Editing a nanobody against coiled-coil-helix-coiled-coil-helix domain-containing protein 7

The target, coiled-coil-helix-coiled-coil-helix domain-containing protein 7: MMANKSSAQKVRNADSNPCIEESDNSQRCLDAYNYDKNMCSAYFMKYKSCRKYWHDVMLQRKRSGVKPEMPNAEERQQILTALGGKPY

The starting nanobody binder, numbered sequentially along its chain: EVQLVESGGGLVQPGGSLTLSCAASGSIRNILVMAWYRQAPGKKRELVAGITGSGLTLYMDSVKGRFTISRDNAKNSVYLQMNSLRAEDTAVYYCTALNFLTSGSGVKTYWGQGTLVTVSS

Backbone model:
Amino acid sequence: MMANKSSAQKVRNADSNPCIEESDNSQRCLDAYNYDKNMCSAYFMKYKSCRKYWHDVMLQRKRSGVKPEMPNAEERQQILTALGGKPY
Amino acid sequence: EVQLVESGGGLVQPGGSLTLSCAASGSIRNILVMAWYRQAPGKKRELVAGITGSGLTLYMDSVKGRFTISRDNAKNSVYLQMNSLRAEDTAVYYCTALNFLTSGSGVKTYWGQGTLVTVSS
């Protein structure tokens, strides 16, 4: 059971990590430019903005007693669709 | 349930300004985002600007620098200041509130009645 916790968390990473795409894009940039951070600053900024946005959403849901506090992937897509796209 | 009442639309010349207002009432604690959408004749509805409860804002590219969304938490109201108006800004503008559901999962969007903005010489 405990030995498979990592596999279960890996399968659910998209549900629990709202910024996995932005994180992956940052990593792809670093790989492409031999870890030249100056070439990838726009991707870092998008990742940071993504984390701020969903953190703010999570805090409001927490204050209202809604579970899960971090919206799951389906709810996040509904929110982004209602906004007309990513605000990051 | 959330009720939204818009005001401030009208006729304005190109380069002019208008302020739209939207007052929210009802189940306002569950509002995640208040936003302005617009729909011009023959076009799809599009997001103009949005604001979270903590004040994070977003804008469509074509209005950045010209439009400002703001909120007044004491009045449960949001405002859209529209400057340097252009003919392509002519549309019905809708106030919206995106609410999380307390019974079940998901979100729901509430819409106001719309207010017409016409930019014409």

All structures and outcomes here are computed predictions, and none comes from an experiment.

What does Gly104→Leu do in the binder's CDR3 loop?

Result: It is predicted to impair binding, so the starting design remains the parent. Gly104 has no steady contact with the target, and the mutant cannot be placed reliably, so contacts do not explain the loss.

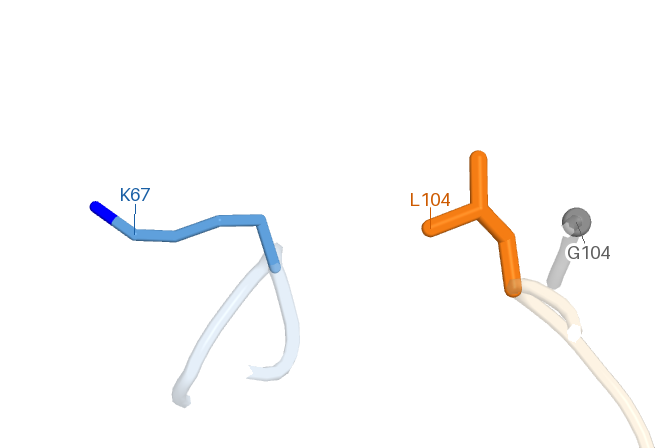
Gly104→Leu and target Lys67, with the old residue in gray, the new side chain in orange and the target in blue. Each close-up shows one of several predicted models, with close polar atoms joined by dashes; a bond that most other predictions lack is treated as absent in the text.

How does Thr109→His, further along CDR3, compare?

Result: Predicted binding is about the same, and the edit is not kept. Thr109 only grazes target Ala82, whereas histidine packs against it and hydrogen-bonds to its backbone. The backbone hydrogen bond from binder Gly106 to target Glu75 disappears, perhaps offsetting that gain.

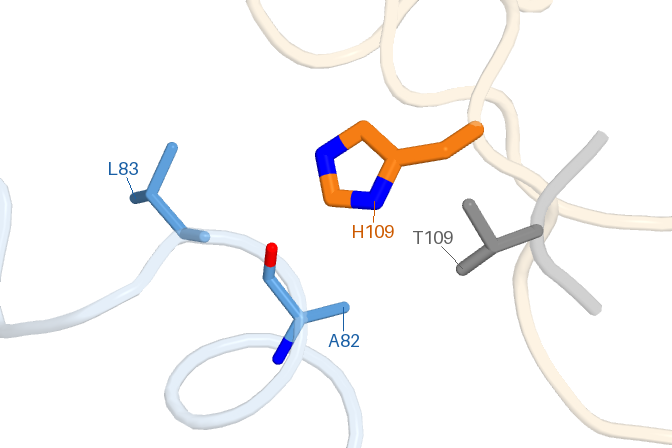
Thr109→His with target Ala82 and Leu83.

What about Leu98→Tyr, near the start of CDR3?

Result: This edit is predicted to impair binding. Leu98 rests against Ile79 and Ala82, nonpolar residues on a target helix, while the mutant has no dependable pose. Tyrosine may be too bulky or too polar for that patch.

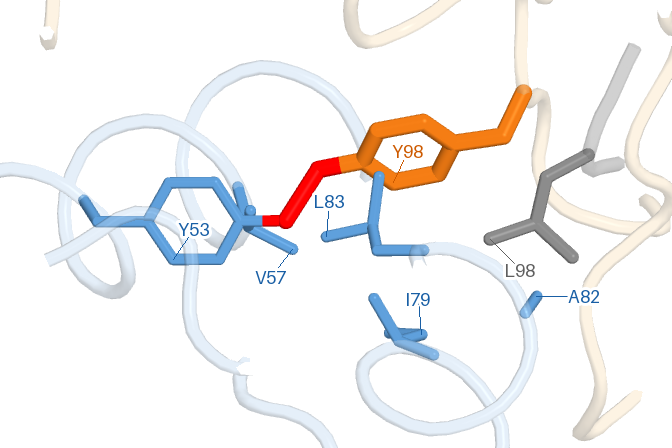
Leu98→Tyr with target Tyr53, Val57, Ile79, Ala82 and Leu83.

What if Thr52→Leu and Leu56→Val in CDR2 come with Leu98→Val in CDR3?

Result: Together they are predicted to impair binding. In the parent, Thr52 and Leu56 pack against target Tyr53, and Leu98 against target Ile79 and Ala82. The mutant's placement is uncertain. Shortening two leucines and removing a hydroxyl could each matter, but no edit can be singled out.

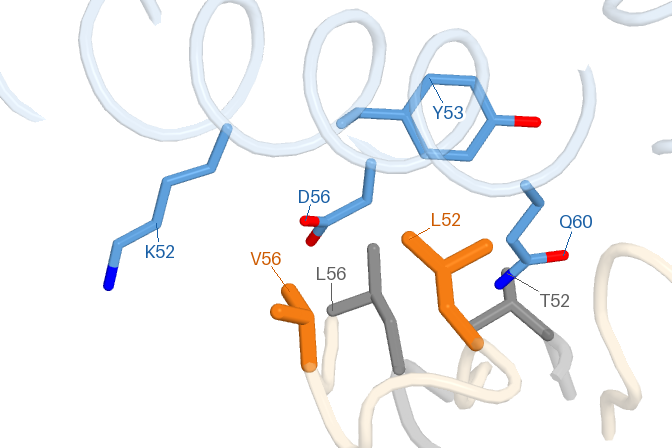
Thr52→Leu and Leu56→Val with target Lys52, Tyr53, Asp56 and Gln60.

What happens when Gly106→Glu puts a negative charge in CDR3?

Result: Impaired binding is predicted. The backbone of Gly106 hydrogen-bonds to target Glu75, and no trustworthy pose emerges with glutamate. Repulsion between the two acids is possible, though the loop may simply need glycine's flexibility.

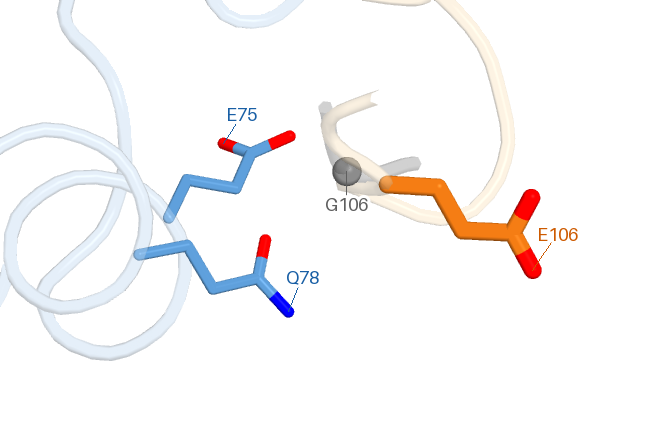
Gly106→Glu laid onto the parent's pose, with target Glu75 and Gln78.

How does Ile31→Ala fare in CDR1?

Result: The shorter side chain is predicted to impair binding, and the mutant's contacts are unresolved. Ile31 bonds to target Gln60 through its backbone, which alanine could also do, so that contact does not account for the outcome.

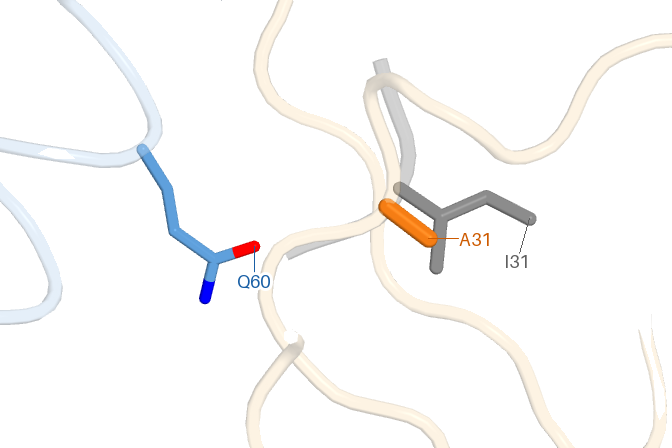
Ile31→Ala with target Gln60.

And Leu32→Gln, at the next CDR1 position?

Result: Glutamine is predicted to impair binding. Leu32 lies against target Val57 and Ile79, whereas the mutant finds no convincing fit. A polar amide is probably a poor partner for these hydrophobic side chains.

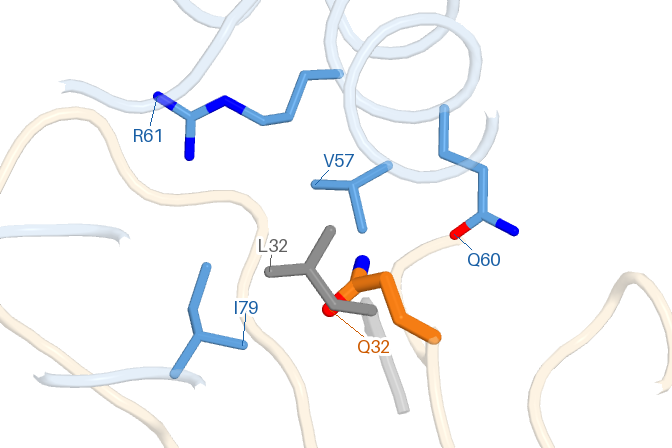
Leu32→Gln with target Val57, Gln60, Arg61 and Ile79.

What does the uncharged edit Gly106→Asn do in CDR3?

Result: It is predicted to impair binding. The parent's backbone bond to target Glu75 cannot be assessed in the mutant, whose pose is unreliable. Since asparagine is neutral, charge repulsion alone seems unable to explain this position's sensitivity.

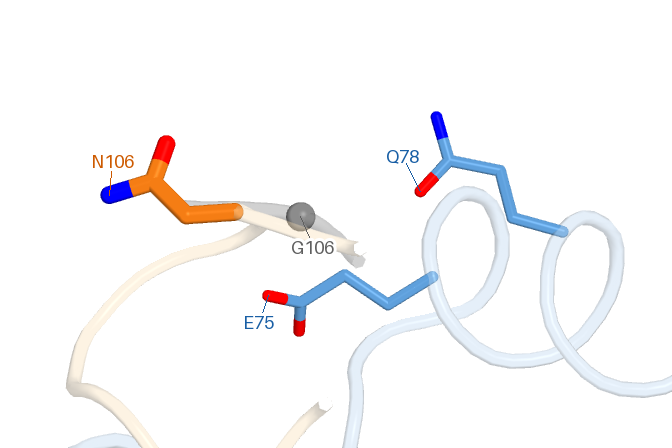
Gly106→Asn superimposed on the parent's pose, with target Glu75 and Gln78.

What comes of Gly53→Thr in CDR2?

Result: Predicted binding is essentially unchanged, and the parent stays. Binder Gly53 has no lasting target contact, and threonine only brushes target Gln60. Elsewhere, binder Leu56, Leu98 and Ser105 gain packing against target Ser49, Leu83 and Glu75, respectively, while binder Leu58, Leu98 and Gly106 lose their contacts with target Leu83, Ile79 and Glu75. These shifts may roughly cancel.

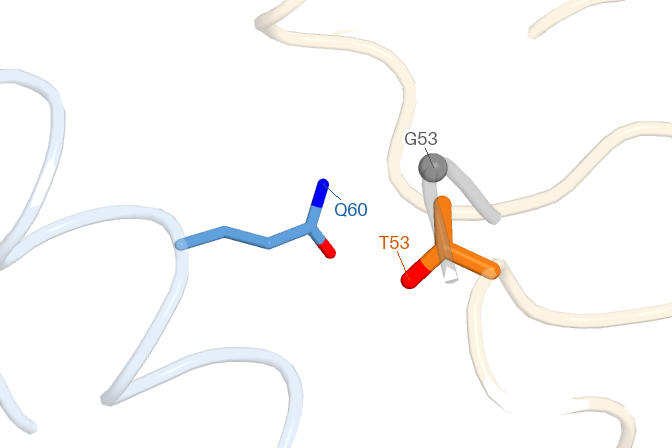
Gly53→Thr with target Gln60.

How does Ile31→Tyr in CDR1 fare alongside Thr52→Val and Ser54→Gly in CDR2?

Result: The combination is predicted to impair binding and leaves the pose in doubt. In the parent, the Ile31 backbone bonds to target Gln60, Thr52 packs against target Tyr53, and Ser54 hydrogen-bonds to target Asp56. Removing both CDR2 hydroxyls near that aspartate may hurt, though the edits' effects cannot be separated.

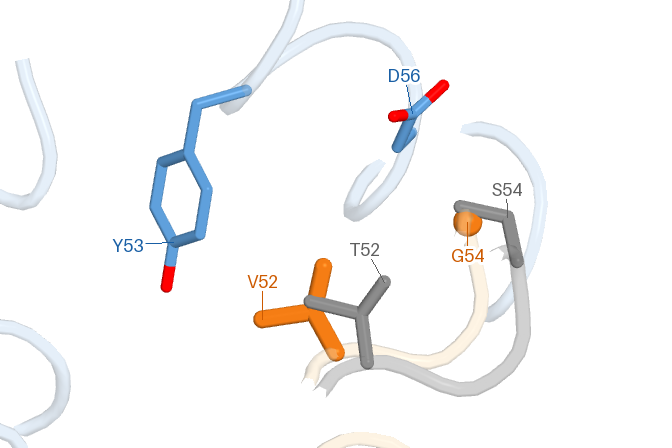
Thr52→Val and Ser54→Gly laid onto the parent's pose, with target Tyr53 and Asp56.

What if Phe100→Tyr adds a hydroxyl in CDR3?

Result: This small addition is predicted to impair binding. Phe100 sits among target Gln60, Arg61, Ser64 and Val66, where a helix gives way to a loop. The mutant cannot be positioned with confidence, perhaps because the hydroxyl lacks room or a bonding partner.

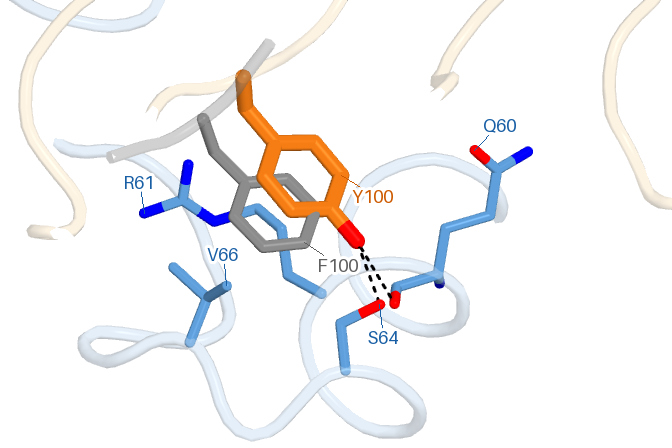
Phe100→Tyr with target Gln60, Arg61, Ser64 and Val66.

What about a positive charge in CDR3, with Gly106→Arg?

Result: Arginine is predicted to impair binding. It could in principle pair with target Glu75, the partner of the glycine backbone, but no credible complex emerges. Acidic, neutral and basic replacements all do worse, suggesting that glycine's small size or flexibility is what matters.

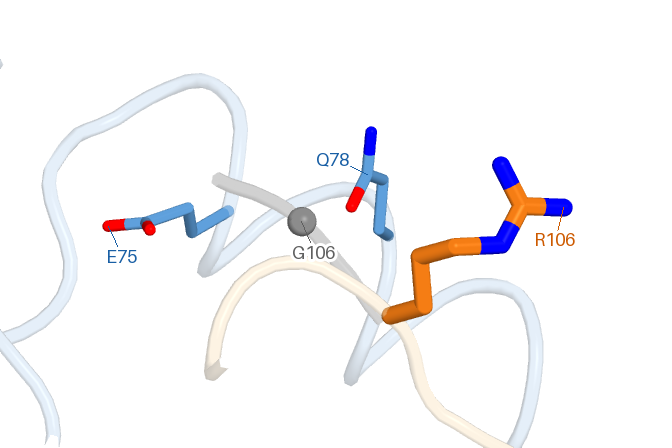
Gly106→Arg with target Glu75 and Gln78.

What happens with Phe100→Gly in CDR3?

Result: Removing the side chain is predicted to impair binding, and the mutant has no clear placement. Glycine offers nothing to replace the ring's packing against target Gln60, Arg61, Ser64 and Val66, so this site probably needs some nonpolar bulk.

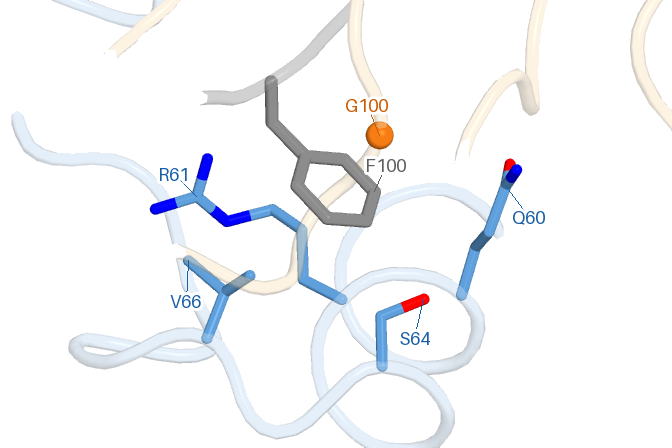
Phe100→Gly superimposed on the parent's pose, with target Gln60, Arg61, Ser64 and Val66.

How does Leu58→Phe in CDR2 compare?

Result: It is predicted to improve binding, and this mutant becomes the parent. Leu58 touches target Leu83 and Pro87, while phenylalanine keeps only Pro87. Aromatic rings often stack well on proline, which may explain the gain.

Contacts also shift elsewhere. The backbone bond to target Gln60 passes from binder Ile31 to Leu32, and binder Thr52 gains a hydrogen bond to target Asp56. Target Glu75 loses its bond to binder Gly106 but gains packing from Ser105, and binder Leu98 leaves target Ile79.

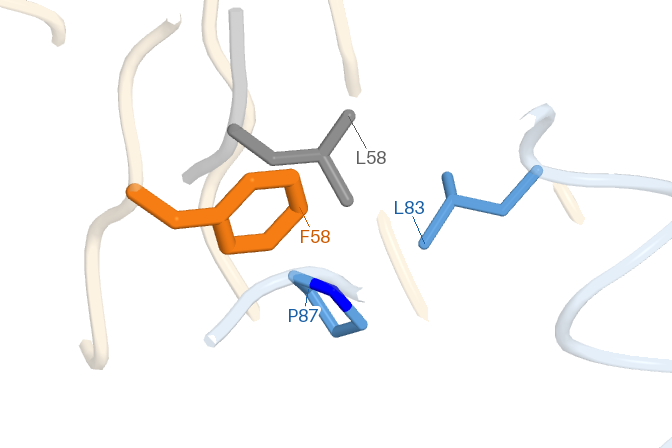
Leu58→Phe with target Leu83 and Pro87.

With Phe58 in place, what does Val107→Ala do in CDR3?

Result: The edit is predicted to impair binding. Val107 leans on target Ile79, while the mutant's contacts cannot be established. Alanine may be too short to maintain that hydrophobic packing.

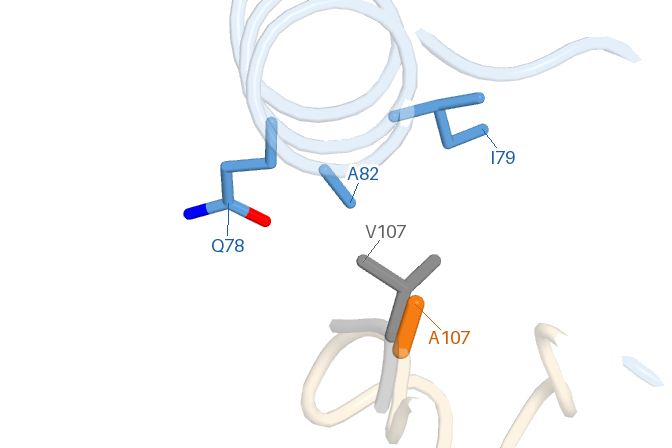
Val107→Ala with target Gln78, Ile79 and Ala82.

What if Asn30→Leu in CDR1 joins Leu98→Tyr and Ser105→His in CDR3?

Result: As a set, they are predicted to impair binding, with no reliable pose. In the parent, Asn30 hydrogen-bonds to target Ser64, while Leu98 and Ser105 pack against target Leu83 and Glu75, respectively. A leucine side chain cannot make that hydrogen bond, and Leu98→Tyr alone does worse in the starting design, so both may contribute.

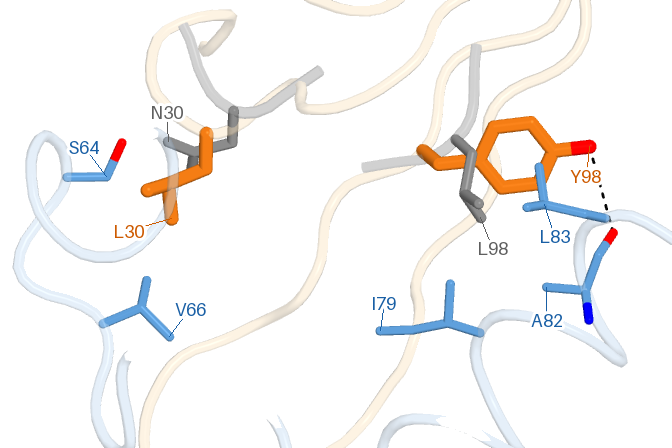
Leu98→Tyr and Asn30→Leu with target Ser64, Val66, Ile79, Ala82 and Leu83.

What comes of Ser54→Thr and Thr57→Pro in CDR2, together with Gly104→Leu in CDR3?

Result: The trio is predicted to improve binding, and all three edits pass into the new parent. Thr54 keeps serine's side-chain hydrogen bond to target Asp56 and trades the backbone bond for packing, plausibly through its extra methyl group. Binder positions 57 and 104 have no steady target contact before or after.

Binder Leu47 and Thr52 gain packing against target Leu83 and Asp56, respectively. Binder Phe100 loses target Arg61, and framework Lys64 comes near the like charge of target Lys46. No single edit can take the credit, and Gly104→Leu, unfavorable alone in the starting design, is at least tolerated here.

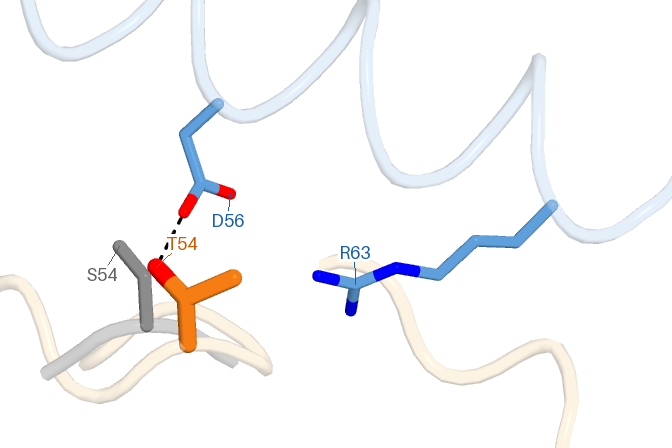
Ser54→Thr with target Asp56 and Arg63.

How does Phe100→Leu fare in this parent's CDR3?

Result: Leucine is predicted to improve binding and is kept. It retains the ring's contacts with target Gln60 and Val66, regains Arg61 and gives up Ser64, which binder Thr102 now packs against. A smaller, more flexible hydrophobic side chain may suit this site better than a ring.

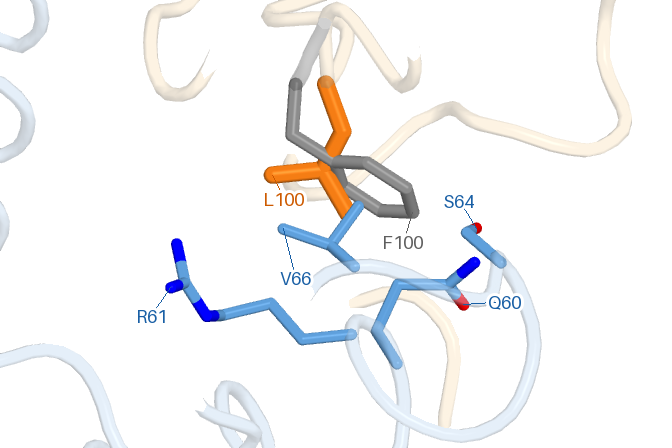
Phe100→Leu with target Gln60, Arg61, Ser64 and Val66.

Which design is best overall?

The last mutant is best, carrying Ser54→Thr, Thr57→Pro, Leu58→Phe, Phe100→Leu and Gly104→Leu. Its interface is modelled with confidence, and it is predicted to bind far better than the starting design.

Final sequence: EVQLVESGGGLVQPGGSLTLSCAASGSIRNILVMAWYRQAPGKKRELVAGITGTGLPFYMDSVKGRFTISRDNAKNSVYLQMNSLRAEDTAVYYCTALNLLTSLSGVKTYWGQGTLVTVSS

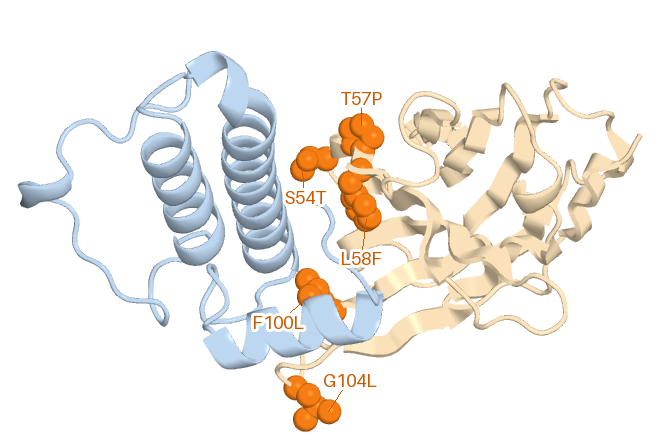
The final complex, with the target in pale blue, the binder in pale orange and side chains that differ from the start as orange spheres.

What does this target want from a binder?

The predictions favor hydrophobic packing supported by a few hydrogen bonds. In CDR2, they favor small hydroxyl side chains, Thr52 and Thr54, bonding to target Asp56, with Leu56 against target Lys52, Tyr53 and Asp56, and aromatic Phe58 on target Pro87. In CDR1, nonpolar Leu32 covers target Val57 and Ile79, Asn30 bonds to target Ser64, and the Arg29 backbone bonds to target Gln60. In CDR3, a medium-sized hydrophobic residue, Leu100, suits target Gln60, Arg61 and Val66, with binder Thr102 alongside. Framework Tyr37 and Leu47 pack against target Leu83, and the tyrosine also bonds to its backbone.

In the binder, the predictions disfavor replacing Gly106, shrinking Ile31 or Val107 to alanine, and placing glutamine at 32, tyrosine at 98, or tyrosine or glycine at 100.